The starting design is a nanobody that, as modelled, lays its three CDR loops against a bacterial Rieske domain-containing protein. The structures and outcomes here are computed rather than measured, so every binding effect is a prediction. Residues are numbered sequentially along each chain, not by an antibody scheme.

Target: MFVAVFPIEDLPPGRSAVVEVGGEEIALFNVKGEIFAIENACPHAGAALGRGDLCEESGTVACPWHGWSIDVRSGACRSDVARVRTFPVRIEGGEILVGLAGEG

Starting nanobody: DVQLVESGGGLVQAGGSLRVSCAASGRTSIIFAVGWFRQAPGKEREFVAAISWRGGRTYYADSVKGRFTISRDSAKNTVYLQMNSLKPEDTAVYYCAAIDIFTAGYKDTESSYAYWGQGTQVTVSS

A model of the two together, with the target as the first chain:
């Protein structure tokens, strides 16, 4: 199920945001025009990843508390055993939509 | 940006109930959460309750749990604080505030809130 969250114009390239929908806190990132969505809680200590520093060139966000690097496309963390969930994204009618049910 | 206007304050006897409202306007799409804070004369402003804008998850200070209920009418972009079993200690100016999606800070932390209303007075007489 896809839920509209806000207009894409409010999330330009290099920018991050956080939304809370369907009981999920989701960080959104614009990497060179492409929108990615991951679980906002860093696996290490639950820090808000949408508040971390986004590196557009590598597509990674640094956890604001301990500097863990998380790939916003895949959810892969520096630790081999830790991953954050990812959520599908669509753009329809200028709105960002986030999928809350797994479709993989 | 986001504008917040509180209403519904007034005088009520101890044990009574009152509902205050916070109407949001402007760029409401960027709201992450709305919270209520209160400040009694001579005291620091303190967290009361908050609600996530889209998810509806609620948060309460321990001093108001079981007595106050925060809710949202998404069609009206309005957040309500239903205050029951009021005590004289609840007397304060009640402020509505909002966290945007770019900050997305902790809901019980005053510094997370970028947008503030002007406040509405609630007075609980004994």
């Amino acid at each position: 199920m896809f839920v509209a969250v806000f207009p894409i114009e409010d999330l330009p390239p290099g920018r991050s945001a956080v939304v809370e929908v369907g009981g999920e806190e989701i960080a959104l990132f614009n990497v060179k025009g492409e929108i990615f969505a991951i679980e906002n809680a860093c696996p290490h200590a639950g820090a808000a990843l949408g508040r971390g520093d986004l590196c557009e060139e590598s597509g990674t966000v640094a956890c604001p508390w301990h500097g863990w690097s998380i790939d916003v496309r895949s959810g892969a963390c520096r630790s081999d055993v830790a991953r954050v969930r990812t959520f599908p994204v669509r753009i329809e009618g200028g709105e960002i939509l986030v999928g809350l049910a797994g479709e993989g | 940006d986001v504008q917040l206007v509180e209403s519904g304050g007034g005088l009520v006897q101890a044990g009574g109930s009152l509902r205050v409202s916070c109407a949001a306007s402007g760029r409401t799409s960027i709201i992450f959460a709305v919270g209520w804070f209160r400040q009694a004369p001579g005291k620091e402003r303190e967290f009361v309750a908050a609600i996530s804008w889209r998810g509806g998850r609620t948060y309460y200070a321990d001093s108001v749990k079981g007595r106050f209920t925060i809710s949202r009418d998404s069609a009206k972009n309005t957040v309500y604080l239903q205050m029951n079993s009021l005590k004289p200690e609840d007397t304060a100016v009640y402020y509505c505030a909002a966290i945007d999606i770019f900050t997305a800070g902790y809901k019980d932390t005053e510094s997370s809130y970028a947008y503030w209303g002007q406040g509405t007075q609630v007075t609980v007489s004994s």

The binder centres on the target strand running from Arg15 to Val21. In CDR1, Arg27 forms a salt bridge with target Asp10, and Phe32 rests on target Val18, Val19 and Glu25. CDR2 meets target Val5, Glu20 and Val21. CDR3 covers target Phe6, Arg15, Ala17 and Val18, reaches Arg51 in a helix, and pairs its Lys107 with target Glu20 and Glu25.

Each candidate is compared with the parent sequence, meaning the best design so far, and its mutation is carried forward only if it does better.

Binder Gly55, in CDR2, makes a backbone-to-backbone hydrogen bond with target Glu20. Does Gly55Lys reduce predicted binding?

Yes, sharply. The candidate has no reliably placed complex, so there are no new contacts to read. Lysine might seem a good match for nearby glutamates, but this close backbone approach probably depends on glycine's small size or conformational freedom.

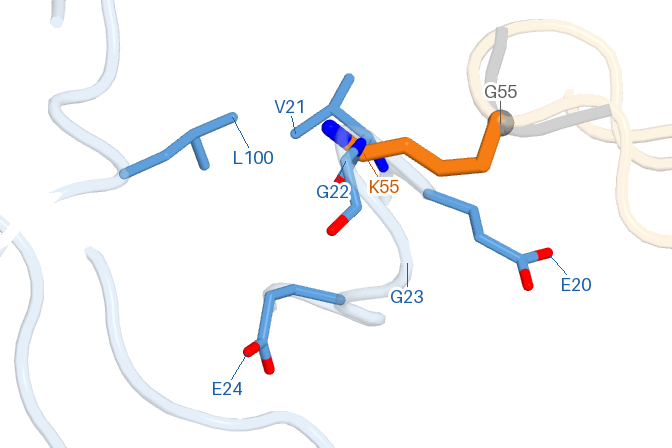
Gly55Lys laid onto the parent's pose near target Glu20 to Glu24, with the old residue gray, the new one orange and the target's residues blue. Throughout, dashed lines are the polar contacts of just the one model drawn; some don't hold up in repeat predictions, and the text doesn't count them.

In CDR3, binder Ile101 sits against target Phe6, Ala17 and Val18, and its backbone hydrogen-bonds to that of Val18. Before Ile101Val goes on an order sheet, is it expected to hurt binding?

No, the prediction is essentially neutral. Valine keeps these contacts, and binder Arg57 picks up a salt bridge with target Glu20. A slightly shorter branched hydrophobic residue seems adequate in this setting, but the parent keeps isoleucine.

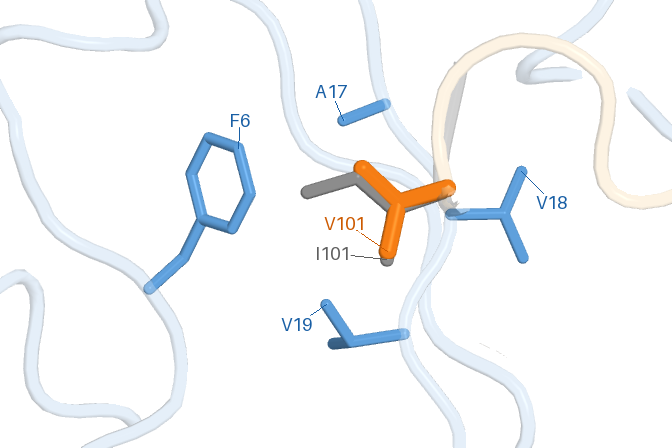
Ile101Val beside target Phe6, Ala17, Val18 and Val19.

Binder Ser29, in CDR1, only grazes target Val5, Phe6, Pro7 and Asp10. Suppose Ser29Gly were present. Would the nanobody be a poorer binder?

Yes, a poorer one is predicted. Glycine just brushes target Val5, and binder Arg54 loses its contact with target Val21. Such light contacts explain little, though a more flexible loop may be the cost.

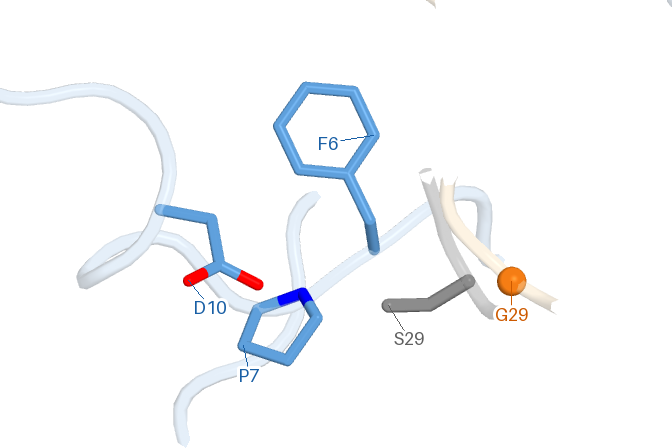
Ser29Gly near target Phe6, Pro7 and Asp10.

The ring of binder Phe102, in CDR3, lies on target Arg15 and Ala17. Does Phe102Ser weaken predicted binding?

Yes, greatly, and no dependable pose emerges. An aromatic ring can lie along an arginine side chain while covering an alanine's methyl group. Serine is probably too small and polar to do either.

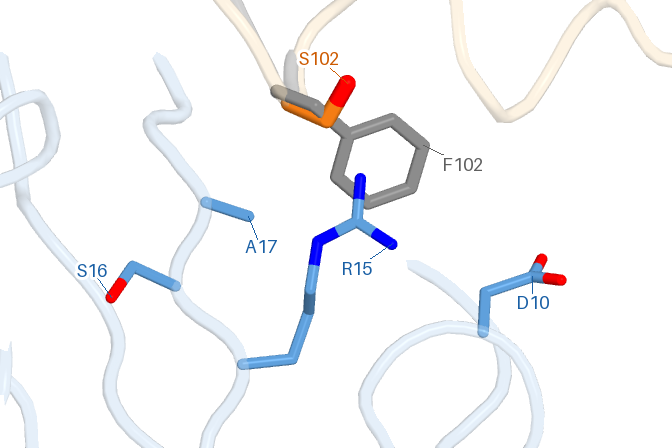
Phe102Ser laid onto the parent's pose beside target Asp10, Arg15, Ser16 and Ala17.

Phe102Asn puts an amide in place of the same ring over target Arg15 and Ala17. Before it is ordered, should we expect it to hurt binding?

Yes, predicted binding suffers badly, again without a trustworthy pose. Asparagine is larger than serine and has a planar end, but apparently cannot replace the ring's broad nonpolar face.

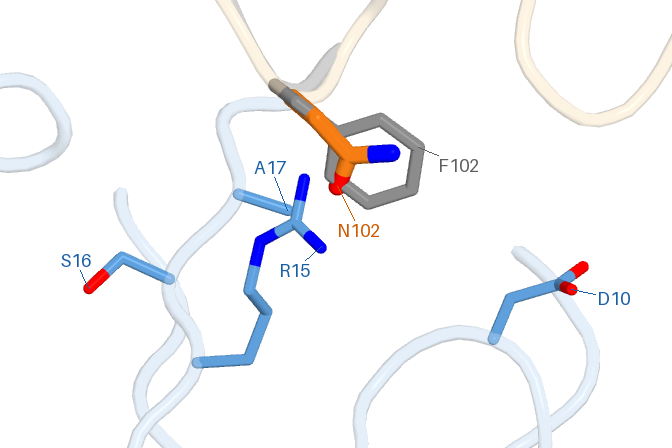
Phe102Asn laid onto the parent's pose beside target Asp10, Arg15, Ser16 and Ala17.

Binder Phe32, in CDR1, rests on target Val18, Val19 and Glu25. With Phe32Tyr, would the nanobody become a poorer binder?

No, it is predicted to be a better one. The ring stays on both valines, and the new hydroxyl hydrogen-bonds to target Glu25. The gain likely comes from giving that carboxylate a polar partner while preserving the hydrophobic contact. Tyr32 joins the parent sequence.

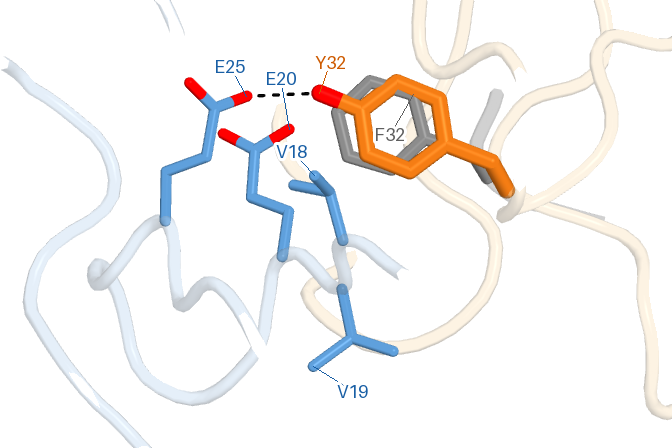
Phe32Tyr beside target Val18, Val19, Glu20 and Glu25.

In this new parent, binder Ile30 of CDR1 leans on target Asp10. Does Ile30Thr reduce predicted binding?

Yes, by a wide margin. Threonine still touches Asp10, but binder Ser29 loses the hydrogen bond it now makes to that aspartate and settles against target Phe6. Isoleucine's bulk may hold the loop in position, although the contacts only partly account for so large a loss.

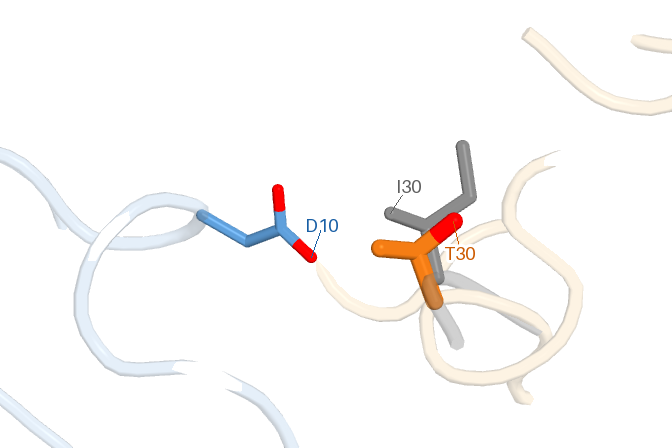
Ile30Thr next to target Asp10.

Binder Ala104, in CDR3, sits against target Val18. Before Ala104Val is ordered, is it expected to harm binding?

Yes, predicted binding suffers severely. Valine keeps the Val18 contact and adds one with target Arg51, so lost contact is not the explanation. The branched side chain may crowd a space that suits a methyl group. Touching more of the target need not mean fitting it better.

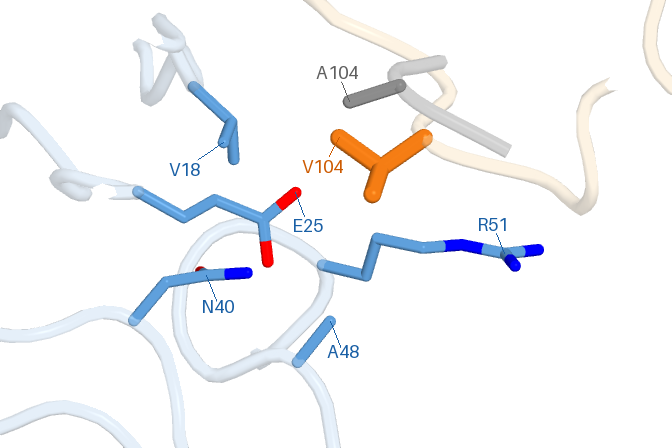
Ala104Val among target Val18, Glu25, Asn40, Ala48 and Arg51.

Binder Arg54, in CDR2, hydrogen-bonds to the backbone of target Val5 and lies along Val5, Val19 and Val21. Suppose Arg54Asn were present. Would binding be poorer?

Yes, the models make it poorer. Asparagine retains only the contact with target Val21. It probably lacks the reach of arginine, whose long stem can cover valines while its tip bonds to the backbone.

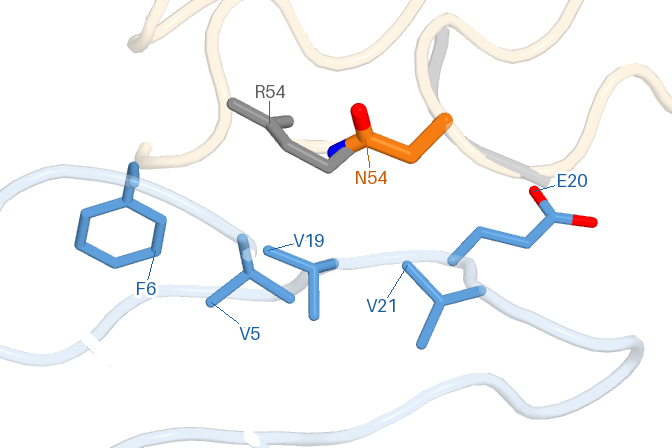
Arg54Asn beside target Val5, Phe6 and Val19 to Val21.

With Tyr32 in place, binder Ile101 contacts target Phe6 and Ala17 and keeps its backbone bond to Val18. Does Ile101Val reduce predicted binding in this background?

Yes, this time it does. Valine holds on to Ala17 and the backbone bond but no longer reaches target Phe6, and binder Tyr32 loses contact with target Val19. Isoleucine's extra carbon seems to matter in this arrangement, so a mutation that is neutral in one parent needs rechecking in another.

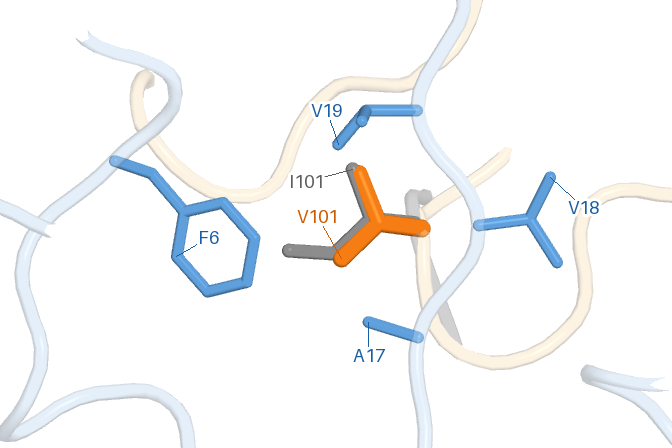
Ile101Val in the Tyr32 parent, beside target Phe6, Ala17, Val18 and Val19.

Binder Ser52, in CDR2, lies against target Glu20. Before Ser52Arg goes on the order sheet, is it predicted to hurt binding?

Yes, and the predicted loss is large. Arginine does form a salt bridge with Glu20, while binder Arg54 gains a hydrogen bond to the backbone of target Ala4 and binder Tyr106 meets target Ala48. However, binder Gly55 loses its backbone bond to Glu20, and binder Ser29 its bond to target Asp10. Accommodating the long side chain probably shifts the nanobody at a cost the new contacts cannot repay.

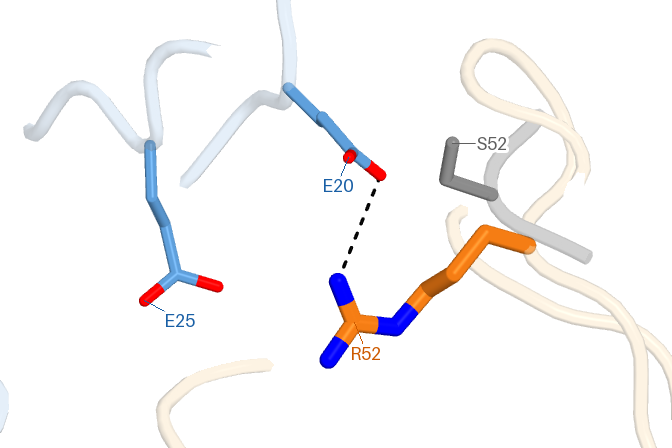
Ser52Arg near target Glu20 and Glu25.

Binder Tyr32 covers target Val18 and Val19 and hydrogen-bonds to Glu25. Would Tyr32Arg make the nanobody a poorer binder?

Yes, a far poorer one by prediction, with no convincing pose. Arginine could in principle pair with Glu25, but phenylalanine and tyrosine both offer the valines a ring, and that is likely the main requirement here.

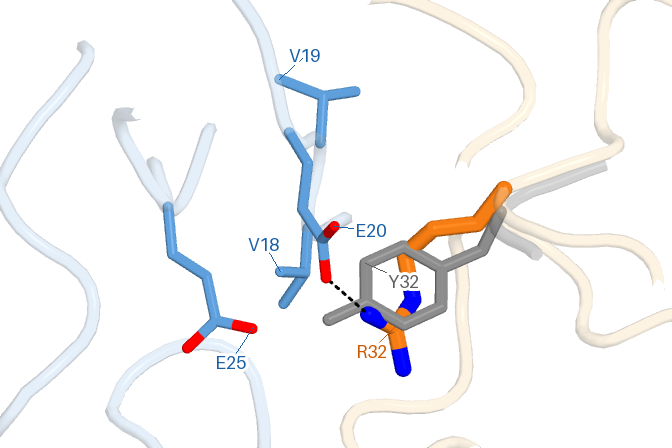
Tyr32Arg beside target Val18, Val19, Glu20 and Glu25.

Binder Arg27, in CDR1, forms a salt bridge with target Asp10. Does Arg27Tyr lower predicted binding?

Yes, steeply. Tyrosine finds no lasting contact with the target. The aspartate probably needs a long, positively charged partner from this position, and a neutral ring cannot supply the charge.

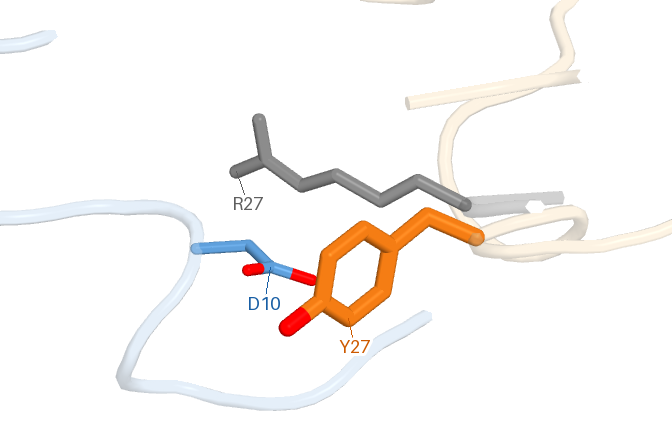
Arg27Tyr near target Asp10.

Binder Phe102 still lies on target Arg15 and Ala17. Before Phe102Tyr is ordered, should we expect it to hurt binding?

No, it is predicted to help. Tyrosine preserves both contacts and adds a hydrogen bond to the backbone of target Asp10. Unlike serine and asparagine, it offers a polar group while keeping the ring, which likely explains the gain. The parent sequence now carries Phe32Tyr + Phe102Tyr.

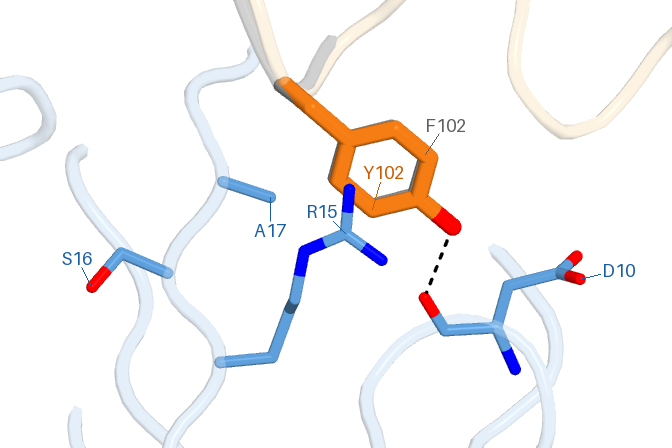
Phe102Tyr beside target Asp10, Arg15, Ser16 and Ala17.

Binder Gly55 continues to bond with target Glu20, backbone to backbone. Suppose Gly55Arg were present. Would the nanobody be a poorer binder?

Yes, much poorer in the models. The bond disappears, and arginine only skims target Glu20 and Gly23. Binder Arg54 gains hydrogen bonds to the backbones of target Ala4 and Glu20, but both it and binder Tyr32 leave target Val19, and binder Ser29 leaves target Pro7. As with lysine, a long side chain seems incompatible with the close approach glycine allows.

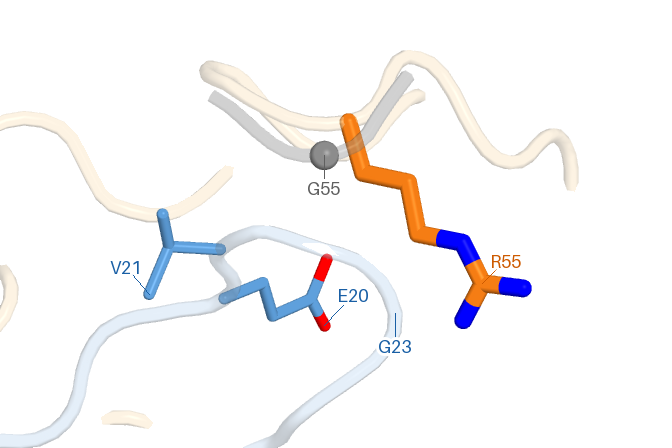
Gly55Arg near target Glu20, Val21 and Gly23.

Binder Tyr102 rests on target Arg15 and Ala17 and hydrogen-bonds to the Asp10 backbone. Does Tyr102Glu reduce predicted binding?

Yes, drastically, leaving no reliable pose. A possible charge pair with Arg15 apparently cannot stand in for the ring, and the nearby target Asp10 may also repel a glutamate.

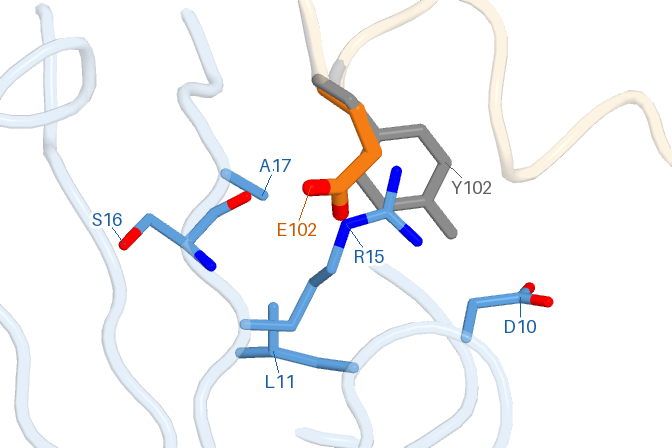
Tyr102Glu laid onto the parent's pose beside target Asp10, Leu11 and Arg15 to Ala17.

Binder Thr103, in CDR3, hydrogen-bonds through its backbone to target Arg51. Before Thr103Gln is ordered, is it expected to hurt binding?

No, it is computed to be about neutral. Glutamine keeps the same bond, which presumably survives because it does not use the side chain. The parent retains threonine.

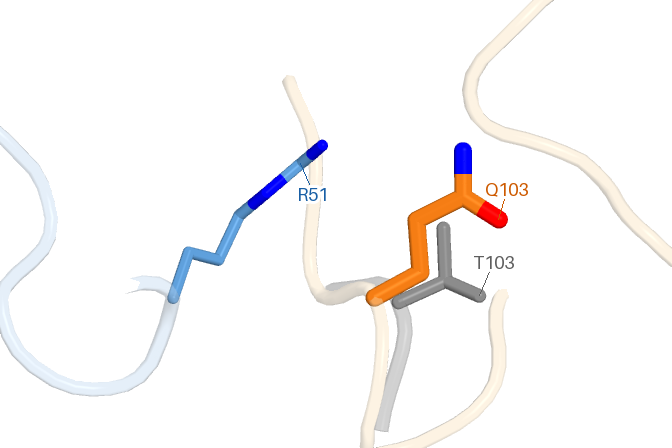
Thr103Gln next to target Arg51.

Binder Gly105, in CDR3, has no persistent contact with the target. With Gly105Glu, would the nanobody bind more poorly?

No, it is predicted to be about as good as before. Glutamate lies against target Arg51 and forms a salt bridge with it, yet brings no clear gain. The cost of shedding water and ordering the side chains may cancel the attraction. Glycine stays in the parent.

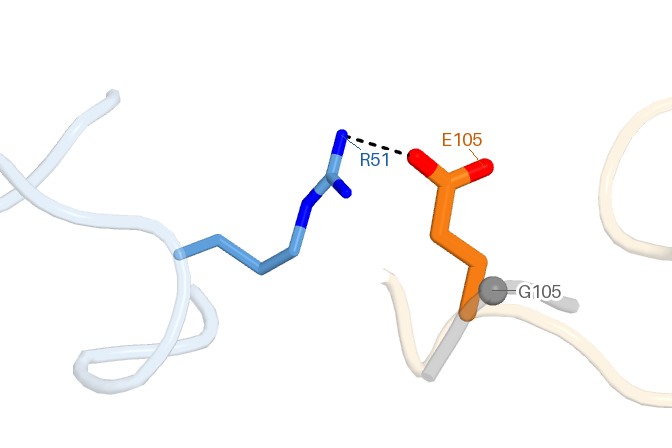
Gly105Glu next to target Arg51.

Tyr102Gln replaces the binder residue that covers target Arg15 and Ala17 and bonds to the Asp10 backbone. Does it reduce predicted binding?

Yes, heavily, and the complex cannot be placed with confidence. Glutamine is uncharged and fares as badly as glutamate, which points to the missing ring, more than charge, as the fault shared with serine and asparagine.

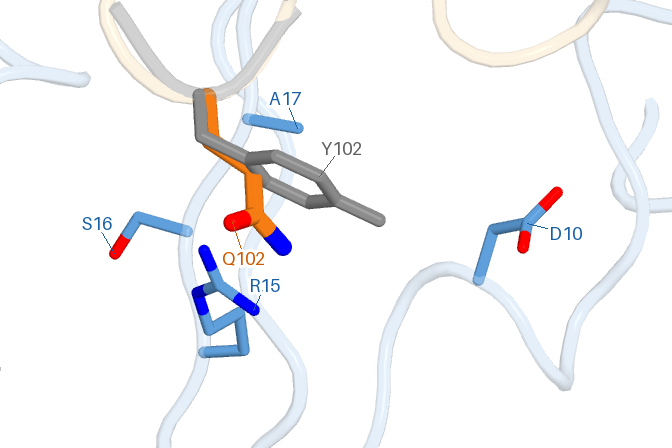
Tyr102Gln laid onto the parent's pose beside target Asp10, Arg15, Ser16 and Ala17.

The best design overall is Phe32Tyr + Phe102Tyr. It is predicted to bind far better than the starting nanobody, and its interface is modelled with confidence.

Final nanobody: DVQLVESGGGLVQAGGSLRVSCAASGRTSIIYAVGWFRQAPGKEREFVAAISWRGGRTYYADSVKGRFTISRDSAKNTVYLQMNSLKPEDTAVYYCAAIDIYTAGYKDTESSYAYWGQGTQVTVSS

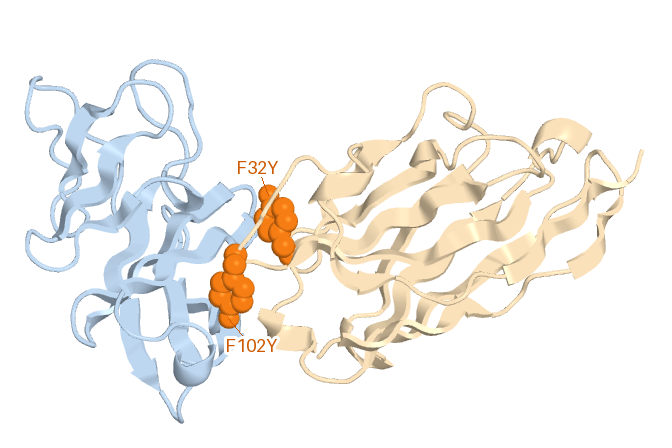
The final complex, with the target pale blue, the binder pale orange and the Phe32Tyr + Phe102Tyr side chains as orange spheres.

On this target, the predictions favor aromatic rings at binder positions 32 and 102, the former over target Val18 and Val19 and the latter over target Arg15 and Ala17. Tyrosine is the best residue tried at both, probably because it keeps the ring and adds a hydrogen bond, to target Glu25 from position 32 and to the Asp10 backbone from position 102. Between these sites, the models prefer binder Ile101, long enough to reach target Phe6 while its backbone pairs with Val18.

Around target Asp10, they favor keeping the binder's positively charged Arg27, hydrogen-bonding Ser29 and bulky Ile30. Binder Arg54 supplies the length to span target Val5, Val19 and Val21. Small residues suit the close approaches, with binder Ser52 and Gly55 at target Glu20 and binder Ala104 at target Val18. Binder Lys107 also pairs with Glu20, though its importance is untested, while positions 103 and 105 each accept the one substitution tried without benefit.

The predictions argue against trading either ring for a nonaromatic polar or charged side chain, enlarging the small residues at 52, 55 and 104, or adding a charge merely because the target has an opposite one nearby.